Designing a nanobody against 3-oxoacyl-[acyl-carrier protein] reductase

Our target is 3-oxoacyl-[acyl-carrier protein] reductase from Alphaproteobacteria.

Target sequence: MALTHASAAPLTPFEAVGATITMHRADIRKPEDVAGVFDTVAASHGRAPDCVVANAGINVPPGPMASFPDERFRDLVEVNIVGAFNVLKAAAANVADGGTIIGLTTSLVRVAAPGLGPYSATKAAVECLLRSMSKELAGRKVRVNGVAPGPVDTDLFRSGKDEAAIQRSAAMNPFNRVGAPQEVAEVVSFLASDKASWVHGQIVQPNGGLV

Starting nanobody, numbered sequentially along the chain: QVQLVESGGGLVQAGGSLRLSCAASGNIYGLNSVGWYRQTPGSQRELVATIALIVFGGAGNTNYVDSVKGRFTISGDNAKNTVYLQMSSLKPEDTAVYYCNLLQLSWSGGPDKDYWGQGTQVTVSS

Folding the sequences together gives this model.
Amino acid sequence: MALTHASAAPLTPFEAVGATITMHRADIRKPEDVAGVFDTVAASHGRAPDCVVANAGINVPPGPMASFPDERFRDLVEVNIVGAFNVLKAAAANVADGGTIIGLTTSLVRVAAPGLGPYSATKAAVECLLRSMSKELAGRKVRVNGVAPGPVDTDLFRSGKDEAAIQRSAAMNPFNRVGAPQEVAEVVSFLASDKASWVHGQIVQPNGGLV
Amino acid sequence: QVQLVESGGGLVQAGGSLRLSCAASGNIYGLNSVGWYRQTPGSQRELVATIALIVFGGAGNTNYVDSVKGRFTISGDNAKNTVYLQMSSLKPEDTAVYYCNLLQLSWSGGPDKDYWGQGTQVTVSS
Repeated sequence: MALTHASAAPLTPFEAVGATITMHRADIRKPEDVAGVFDTVAASHGRAPDCVVANAGINVPPGPMASFPDERFRDLVEVNIVGAFNVLKAAAANVADGGTIIGLTTSLVRVAAPGLGPYSATKAAVECLLRSMSKELAGRKVRVNGVAPGPVDTDLFRSGKDEAAIQRSAAMNPFNRVGAPQEVAEVVSFLASDKASWVHGQIVQPNGGLV
Repeated sequence: QVQLVESGGGLVQAGGSLRLSCAASGNIYGLNSVGWYRQTPGSQRELVATIALIVFGGAGNTNYVDSVKGRFTISGDNAKNTVYLQMSSLKPEDTAVYYCNLLQLSWSGGPDKDYWGQGTQVTVSS
């Protein structure tokens, strides 16, 4: 099991299924940094990881398609597409036969809000990679799925918000609340477990019915 | 930049009705919540009602402060980029300046961006 963090964003620890969870700082834009993480995990544990969760990326302020800053979009592509590709490529090469790969994306891919197209496109690219990988890795009995959450109630999400702002975010979904981090982690745990043996090539959206 | 223009305020007798409008223009992107606040002299603005919008209009979740539940209804009109506050069974204590607020929500953390209208006076006579 291995976790990753994008260097262009604050370090965000990720929860993984398994007996041993390790966290690594890497610039995922650099394939050699990503390869170093997997080498460290292999050396540390003496075996290939049985679950890889790819959860790294950046967001940027929304903006109109017609005038979206070129450099801002290039930054999104370098972290969210190239970085995710580097992680998924290494995961495919290093995950144990019979293991699982889970990529985290976003419900924003399907929300289709004005001004969020450039960001959402980069996460849609990751969903495309995951679906294609699922067909390639089936012969090794490796399951590949995505998790596309809605808003999650973290300290970072709450930063700079009063109670009214939190409630107004909560109102985006039919349950009228922001999802707990544990609620997303339970979906990831399920997908990583043998209980999800027939879930393959899917993007699961824990988002309270947002879309 | 987002601009908000409120209208529909005025003088009304207790028990009467008013409909406030909040017309939005400018660069409205992302995930948004539109709220009505009210303020009396010497007090902080009080949130009255909110509606969650992906695009102006539609059936986003609404929330109300207890003192207005059942009397006020917030709604949107996507074609006009406008949010309404329908106020009925008005009481003298509803007298205030009503402000429209648009809050551009951040999912990945950090502060939301907010925009305010100039306000419209509602006066409820007894």

Every structure and binding outcome here comes from computation, and none has been measured.

Mutant 1. We begin with L31R/G35F, in the nanobody's CDR1. L31 rests against the target's M172, while G35 only grazes the target's R168. The pair is predicted to diminish binding sharply, and we keep the starting design. No reliable pose emerges, so we have no new contacts to inspect. A charge beside a methionine could be costly, and so could a ring where there was no side chain, but we cannot separate the two.

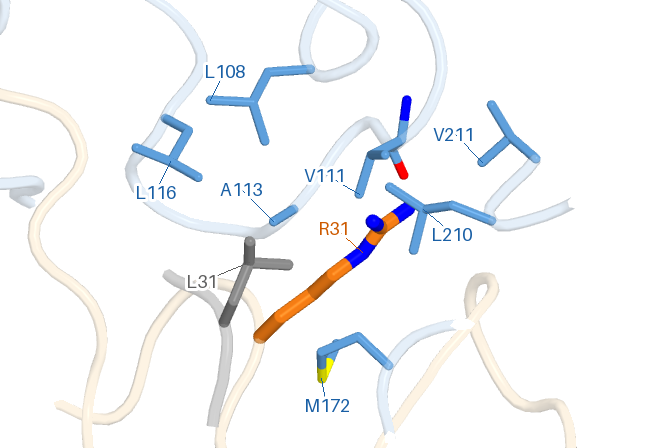
L31R, overlaid on the earlier design's pose near target V111, A113 and M172, with the old side chain gray, the new one orange and target residues blue. The close-ups each come from a single predicted structure, whose polar contacts are dashed; the description keeps to bonds found in a majority of the models.

Mutant 2. Next comes Y29I, also in CDR1. The tyrosine lies across a patch of target loops made of P62, P64, P114 and G115. Predicted affinity is essentially unchanged, so the starting design stays. Isoleucine reaches the same patch, apart from P64. This suggests that these prolines can do without an aromatic partner, and that a compact hydrophobic side chain serves about as well.

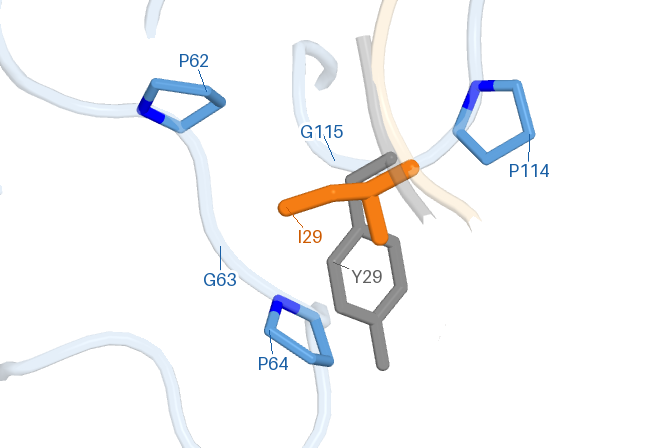
Y29I beside target P62, P64, P114 and G115.

Mutant 3. Over in CDR3, we have W107M/G110L. W107 packs against the target's S107, L108, G150, P151 and L210, and the backbone of G110 hydrogen-bonds to target L156 and K161. Predicted affinity decreases, and neither mutation is kept. The methionine keeps target L108 but otherwise turns to N59, L116 and Y119, while the leucine meets target D153. The loop finds new backbone hydrogen bonds, yet the nanobody's D112 loses its salt bridge to target K161. The rearranged loop apparently gains less than it gives up.

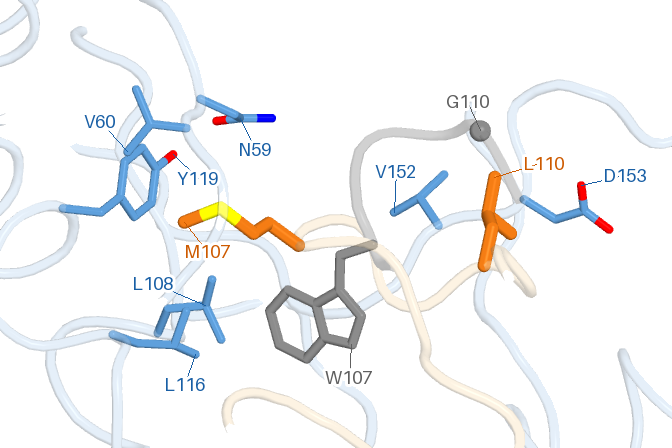
W107M/G110L with target N59, L108, L116, Y119 and D153.

Mutant 4. W107V changes that tryptophan alone, at its site among target L108, G150, P151 and L210. This is predicted to diminish binding, and we set it aside. The model cannot place the mutant with confidence. Valine is hydrophobic but far smaller, so the likely lesson is that this site needs a broad side chain to span its walls.

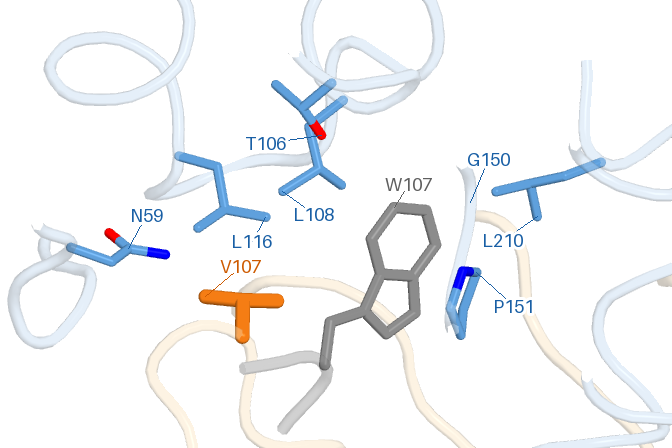
W107V among target L108, G150, P151 and L210.

Mutant 5. Still in CDR3, L103G removes a leucine that leans on A165 and R168 in a target helix. Against the starting design, predicted affinity decreases, so the leucine stays. Glycine makes no lasting contact, and the pose shifts. The nanobody's N32 picks up target P114 and its Y37 picks up A164, but its Y29 comes away from P62, P114 and G115. The leucine probably braces the nanobody against the helix, which would explain why its removal is felt in another loop.

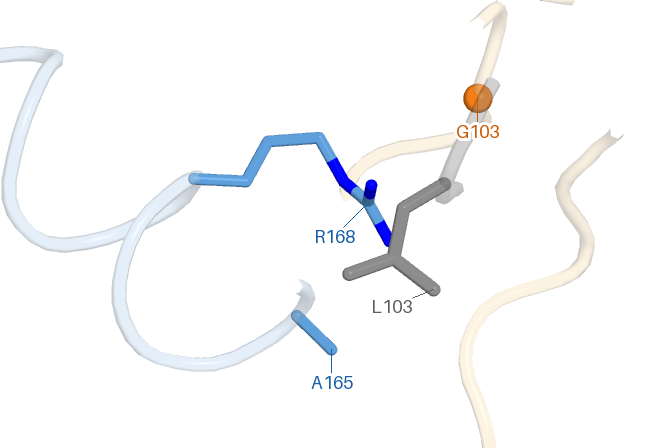
L103G next to target A165 and R168.

Mutant 6. Now take N32D/S106A. N32, in CDR1, just brushes target M172, and S106, in CDR3, hydrogen-bonds through its backbone to target K161. The combination is predicted to diminish binding and is dropped. The aspartate still only brushes M172, and the alanine loses the bond to K161. Alanine has the same backbone atoms as serine, so any effect there is presumably indirect, through the shape of the loop. The added charge at position 32 may also contribute.

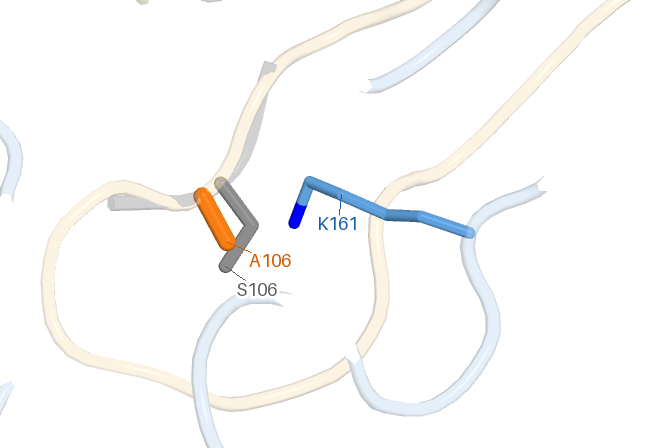
S106A beside target K161.

Mutant 7. Y29I returns, this time as Y29I/S108D. Y29 covers the target's proline patch, while S108, in CDR3, makes only glancing contact with target N59 and L156. Predicted affinity increases, and this becomes the best design so far, with both mutations carried forward. The isoleucine sits on target P62, G63, P114 and G115, and the aspartate packs against N59 and hydrogen-bonds to it. Since Y29I alone made little difference, the gain probably comes from the aspartate, whose carboxylate is a good acceptor for an asparagine's amide.

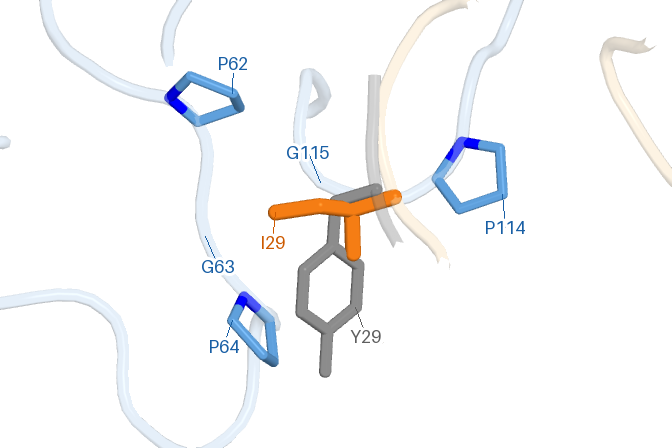
Y29I with target P62, G63, P114 and G115.

Mutant 8. G35E/G109M replaces two nanobody glycines. G35 lies at the edge of target R168, and G109, in CDR3, skims target L156, F157 and S159. Compared with mutant 7, predicted affinity decreases steeply, and both glycines are retained. There is no dependable pose. You might expect a glutamate to welcome a nearby arginine, but a glycine often marks a spot with little room or an unusual backbone shape. Either position could be such a spot.

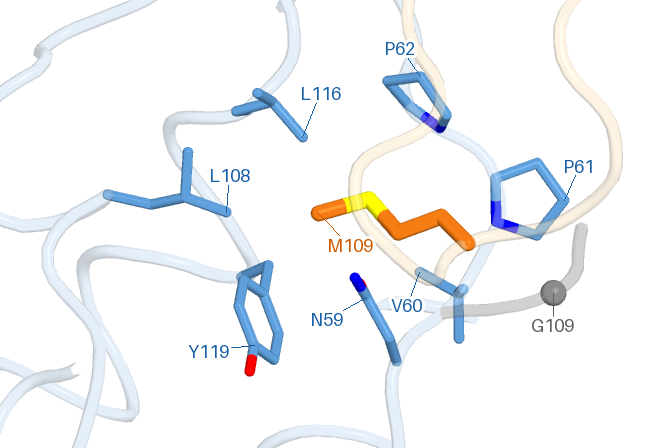
G109M, overlaid on the earlier design's pose near target N59, P62, L116 and Y119.

Mutant 9. With I29M/L103Y, we revisit two hydrophobic contacts. The nanobody's I29 lies on target P62, G63, P114 and G115, and its L103 on A165 and R168. These mutations are predicted to diminish binding greatly, so mutant 7 stands. The complex has no convincing pose. Position 29 has already accepted two quite different side chains, which makes the tyrosine at 103 the likelier culprit, perhaps too bulky against the helix. That remains an inference.

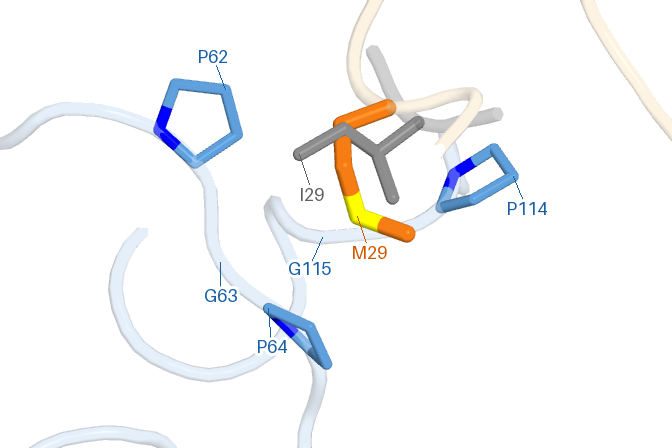
I29M near target P62, G63, P114 and G115.

Mutant 10. G30S alters a CDR1 glycine whose backbone hydrogen-bonds to the backbone of target P114. Predicted affinity stays about level, and the mutation is not adopted. Serine preserves the bond, and the nanobody's neighboring L31 gains contact with target A113. A bond between backbones needs no particular side chain, which is probably why a small one is tolerated.

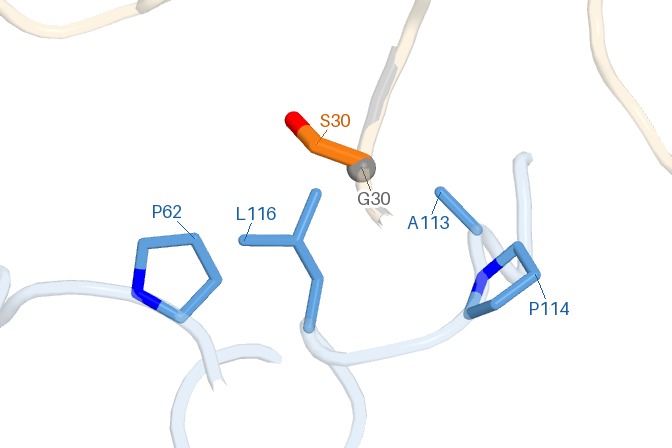
G30S beside target A113 and P114.

Mutant 11. We move to CDR2 for F56P/G58R, where neither original residue has a consistent contact with the target. The pair is predicted to boost binding, and we carry both forward in the best design so far. The proline packs against target P114, and the arginine hydrogen-bonds to the backbone of target L210. The nanobody's I54 also gains packing on M172 and L210, although its N61 gives up a hydrogen bond to target A171. Proline may stiffen the loop, while arginine has the length to reach a backbone carbonyl. We cannot say which matters more.

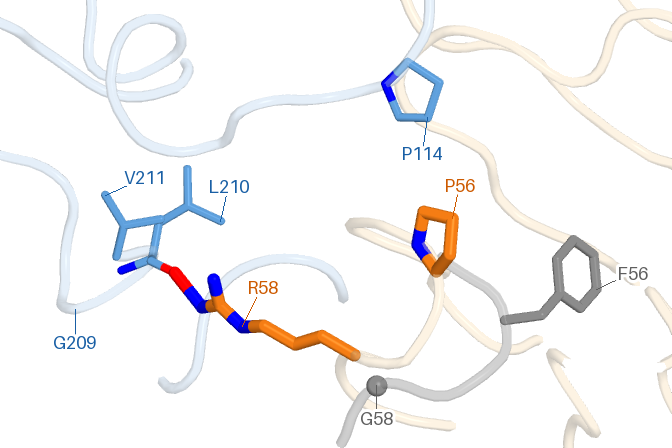
F56P/G58R with target P114, G209, L210 and V211.

Mutant 12. L53I swaps a CDR2 leucine for its isomer, at a position that hardly meets target M172. Relative to mutant 11, predicted affinity increases, making this the best design so far. The isoleucine is just as marginal a partner for M172, so the contacts do not explain the gain. Branching closer to the backbone might help shape the loop, but that is conjecture.

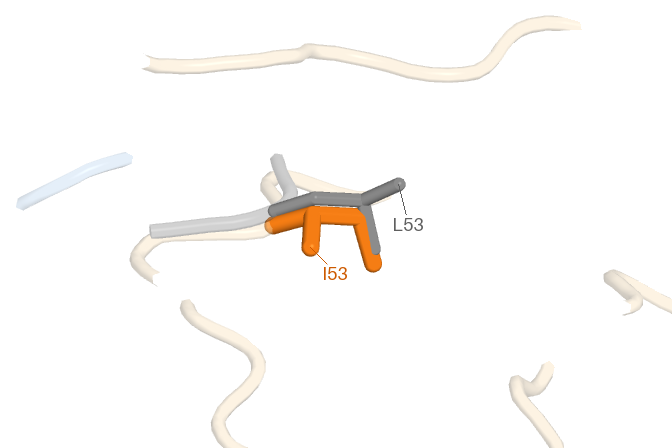
L53I, with no target residue near enough to be drawn.

Mutant 13. I29Y/D108F puts aromatic rings in CDR1 and CDR3. At this point I29 covers target P62, G63, P64, P114 and G115, and D108 hydrogen-bonds to target N59. This is predicted to diminish binding, and we stay with mutant 12. The phenylalanine packs on target N59, L108, L116 and Y119, but cannot supply the hydrogen bond. The tyrosine scarcely reaches P114, and the nanobody's N27 and G30 lose their hold on P64 and P114. Tyrosine fitted here in the starting design, so CDR1 may be loosening in response to other changes. Either way, the new packing seems not to repay the losses.

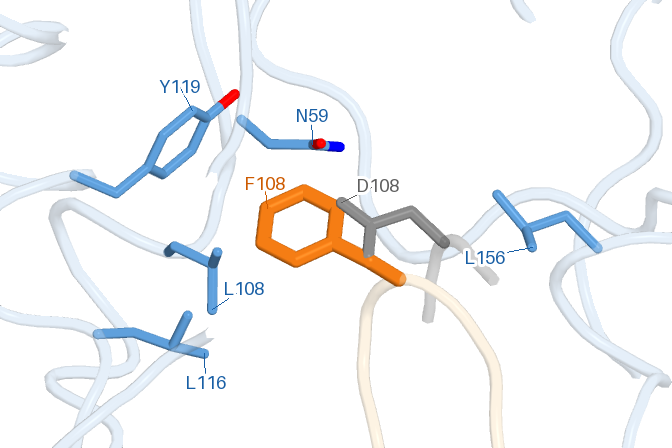
D108F among target N59, L108, L116 and Y119.

Mutant 14. Consider L105Y/W107L, both in CDR3. L105 rests on target S169, and W107 sits among target L108, G150, P151 and L210. We see a large decrease in predicted affinity, and keep neither mutation. No pose can be trusted. A smaller side chain at 107 probably leaves the site underfilled, consistent with the valine and methionine mutants, though a tyrosine at 105 could also crowd the helix.

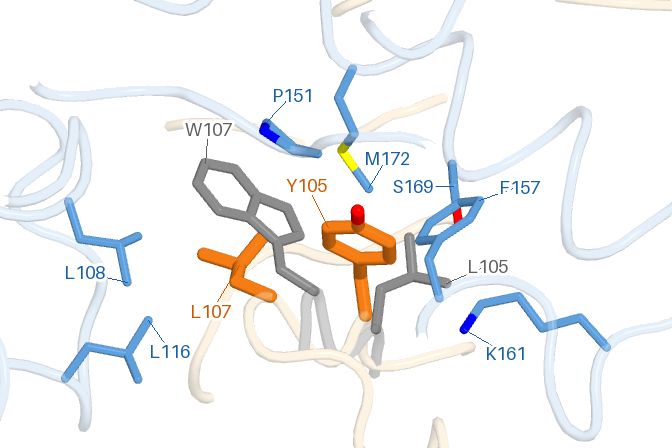
L105Y/W107L with target L108, P151, S169 and M172.

Mutant 15. S33K/N101F changes two partners of the target's R168. S33, in CDR1, packs against it and hydrogen-bonds through both backbone and side chain, and N101, in CDR3, hydrogen-bonds to it too. The mutant is predicted to diminish binding severely and is discarded. The model finds no settled pose. Lysine would bring positive charge toward the arginine, and phenylalanine has no side-chain acceptor to offer, so either could disrupt this polar cluster.

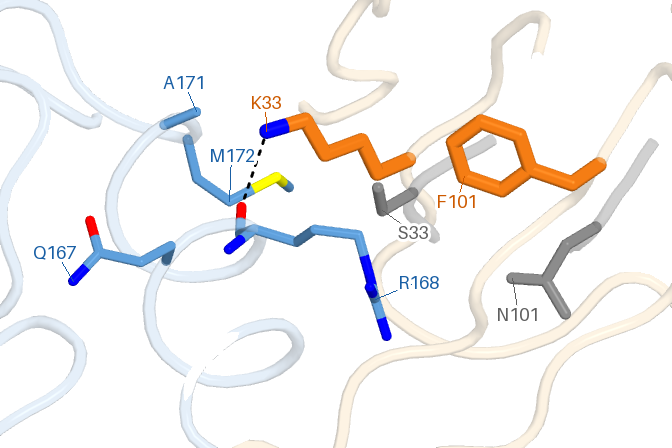
S33K/N101F around target R168, A171 and M172.

Mutant 16. In S33Y/D108S, the nanobody residues being replaced hydrogen-bond to target R168 and N59, respectively. Predicted affinity decreases by a wide margin, leaving mutant 12 in place. Here too the pose is uncertain. Reverting to serine at 108 probably forfeits the N59 bond, but the starting design held a pose with that serine. Suspicion therefore falls more on the tyrosine, which, like lysine, may be too large for the space beside R168.

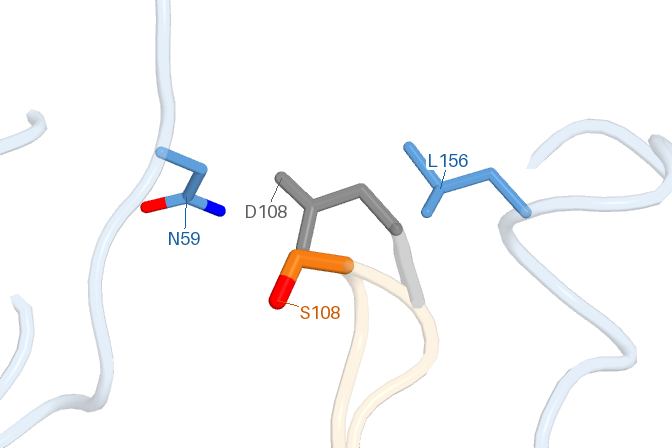
D108S near target N59 and L156.

Mutant 17. A52D is a single mutation in CDR2, where the alanine nestles against A171 and M172 of the target helix. It is predicted to diminish binding strongly, so we keep the alanine. Aspartate still touches M172 but loses A171. Despite some new contacts elsewhere, the nanobody's V55 and P56 part from target A113 and P114, and its N61 loses a backbone-to-backbone bond with A171. Most likely, a carboxylate pressed against this nonpolar surface sheds water without finding a partner, and unsettles CDR2.

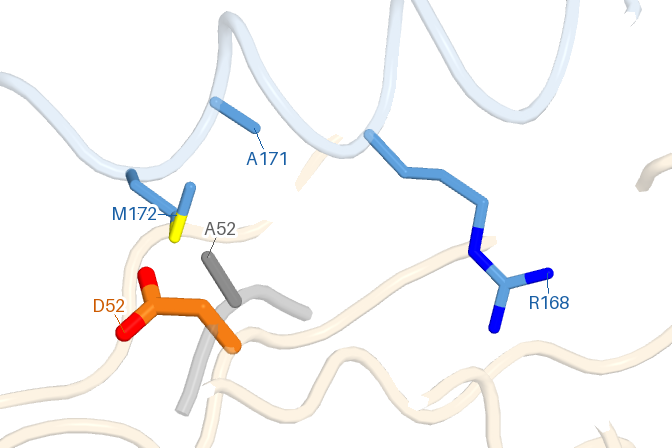
A52D against target R168, A171 and M172.

Mutant 18. D108E lengthens by one carbon the CDR3 aspartate that packs against and hydrogen-bonds to target N59. Predicted affinity holds roughly steady, and the aspartate is retained. Glutamate leaves N59, hydrogen-bonds to target T106 and Y119, and packs on Y119. It appears to trade one set of polar partners for another of similar value.

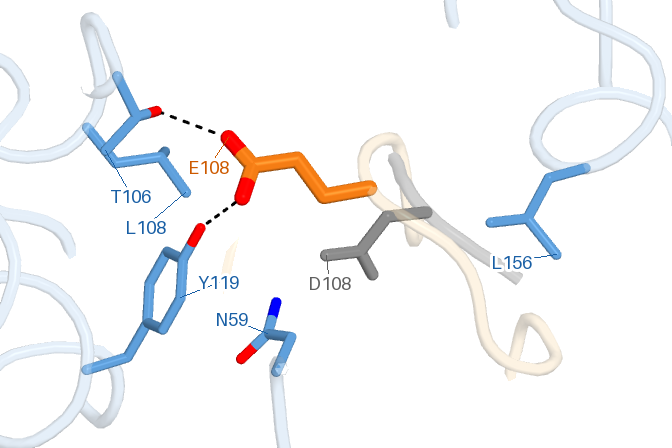
D108E with target N59, T106 and Y119.

The best design overall is mutant 12, which carries Y29I/L53I/F56P/G58R/S108D. Its interface is modelled with confidence, and its predicted affinity is far higher than that of the starting nanobody.

Final sequence: QVQLVESGGGLVQAGGSLRLSCAASGNIIGLNSVGWYRQTPGSQRELVATIAIIVPGRAGNTNYVDSVKGRFTISGDNAKNTVYLQMSSLKPEDTAVYYCNLLQLSWDGGPDKDYWGQGTQVTVSS

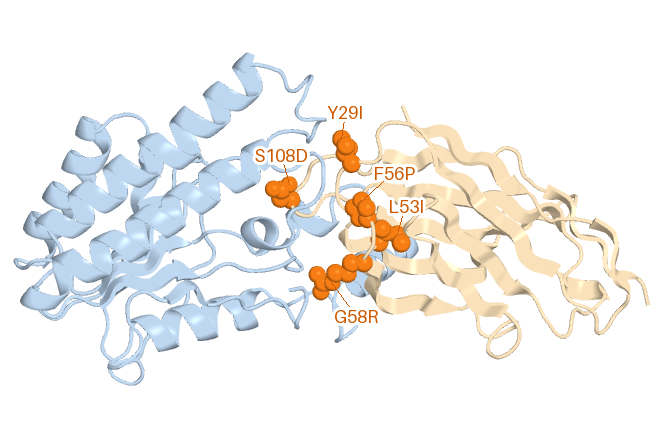
The whole final complex, with the target pale blue, the nanobody pale orange and side chains that differ from the start shown as orange spheres.

So what does this target want? Along its helix, the predictions favor a close fit. Target R168 takes hydrogen bonds from the nanobody's S33, Y37 and N101, with packing from T50 and L103. Beside it, target A171 and M172 suit the small, nonpolar A52, while the framework's N61 and N63 bond to target N176. The models argue against a charge at nanobody position 52 or a glycine at 103. Long or bulky side chains at 31, 33, 35, 101, 103, 105 and 109 also look risky, although each was tried only alongside another mutation.

In CDR3, the predictions favor tryptophan at 107 to span target L108, G150, P151 and L210, and smaller replacements are best avoided. They favor an acidic side chain at 108, either aspartate for target N59 or glutamate for T106 and Y119. The best design also holds target K161 through the backbone of S106 and a salt bridge from D112.

On the target's proline-rich loops, the predictions favor a hydrophobic residue such as isoleucine at nanobody position 29, with glycine or serine at 30 preserving the backbone bond to P114. In CDR2, they favor isoleucine at 53, for reasons the contacts leave open, and the pairing of P56 against target P114 with R58 reaching the backbone of target L210.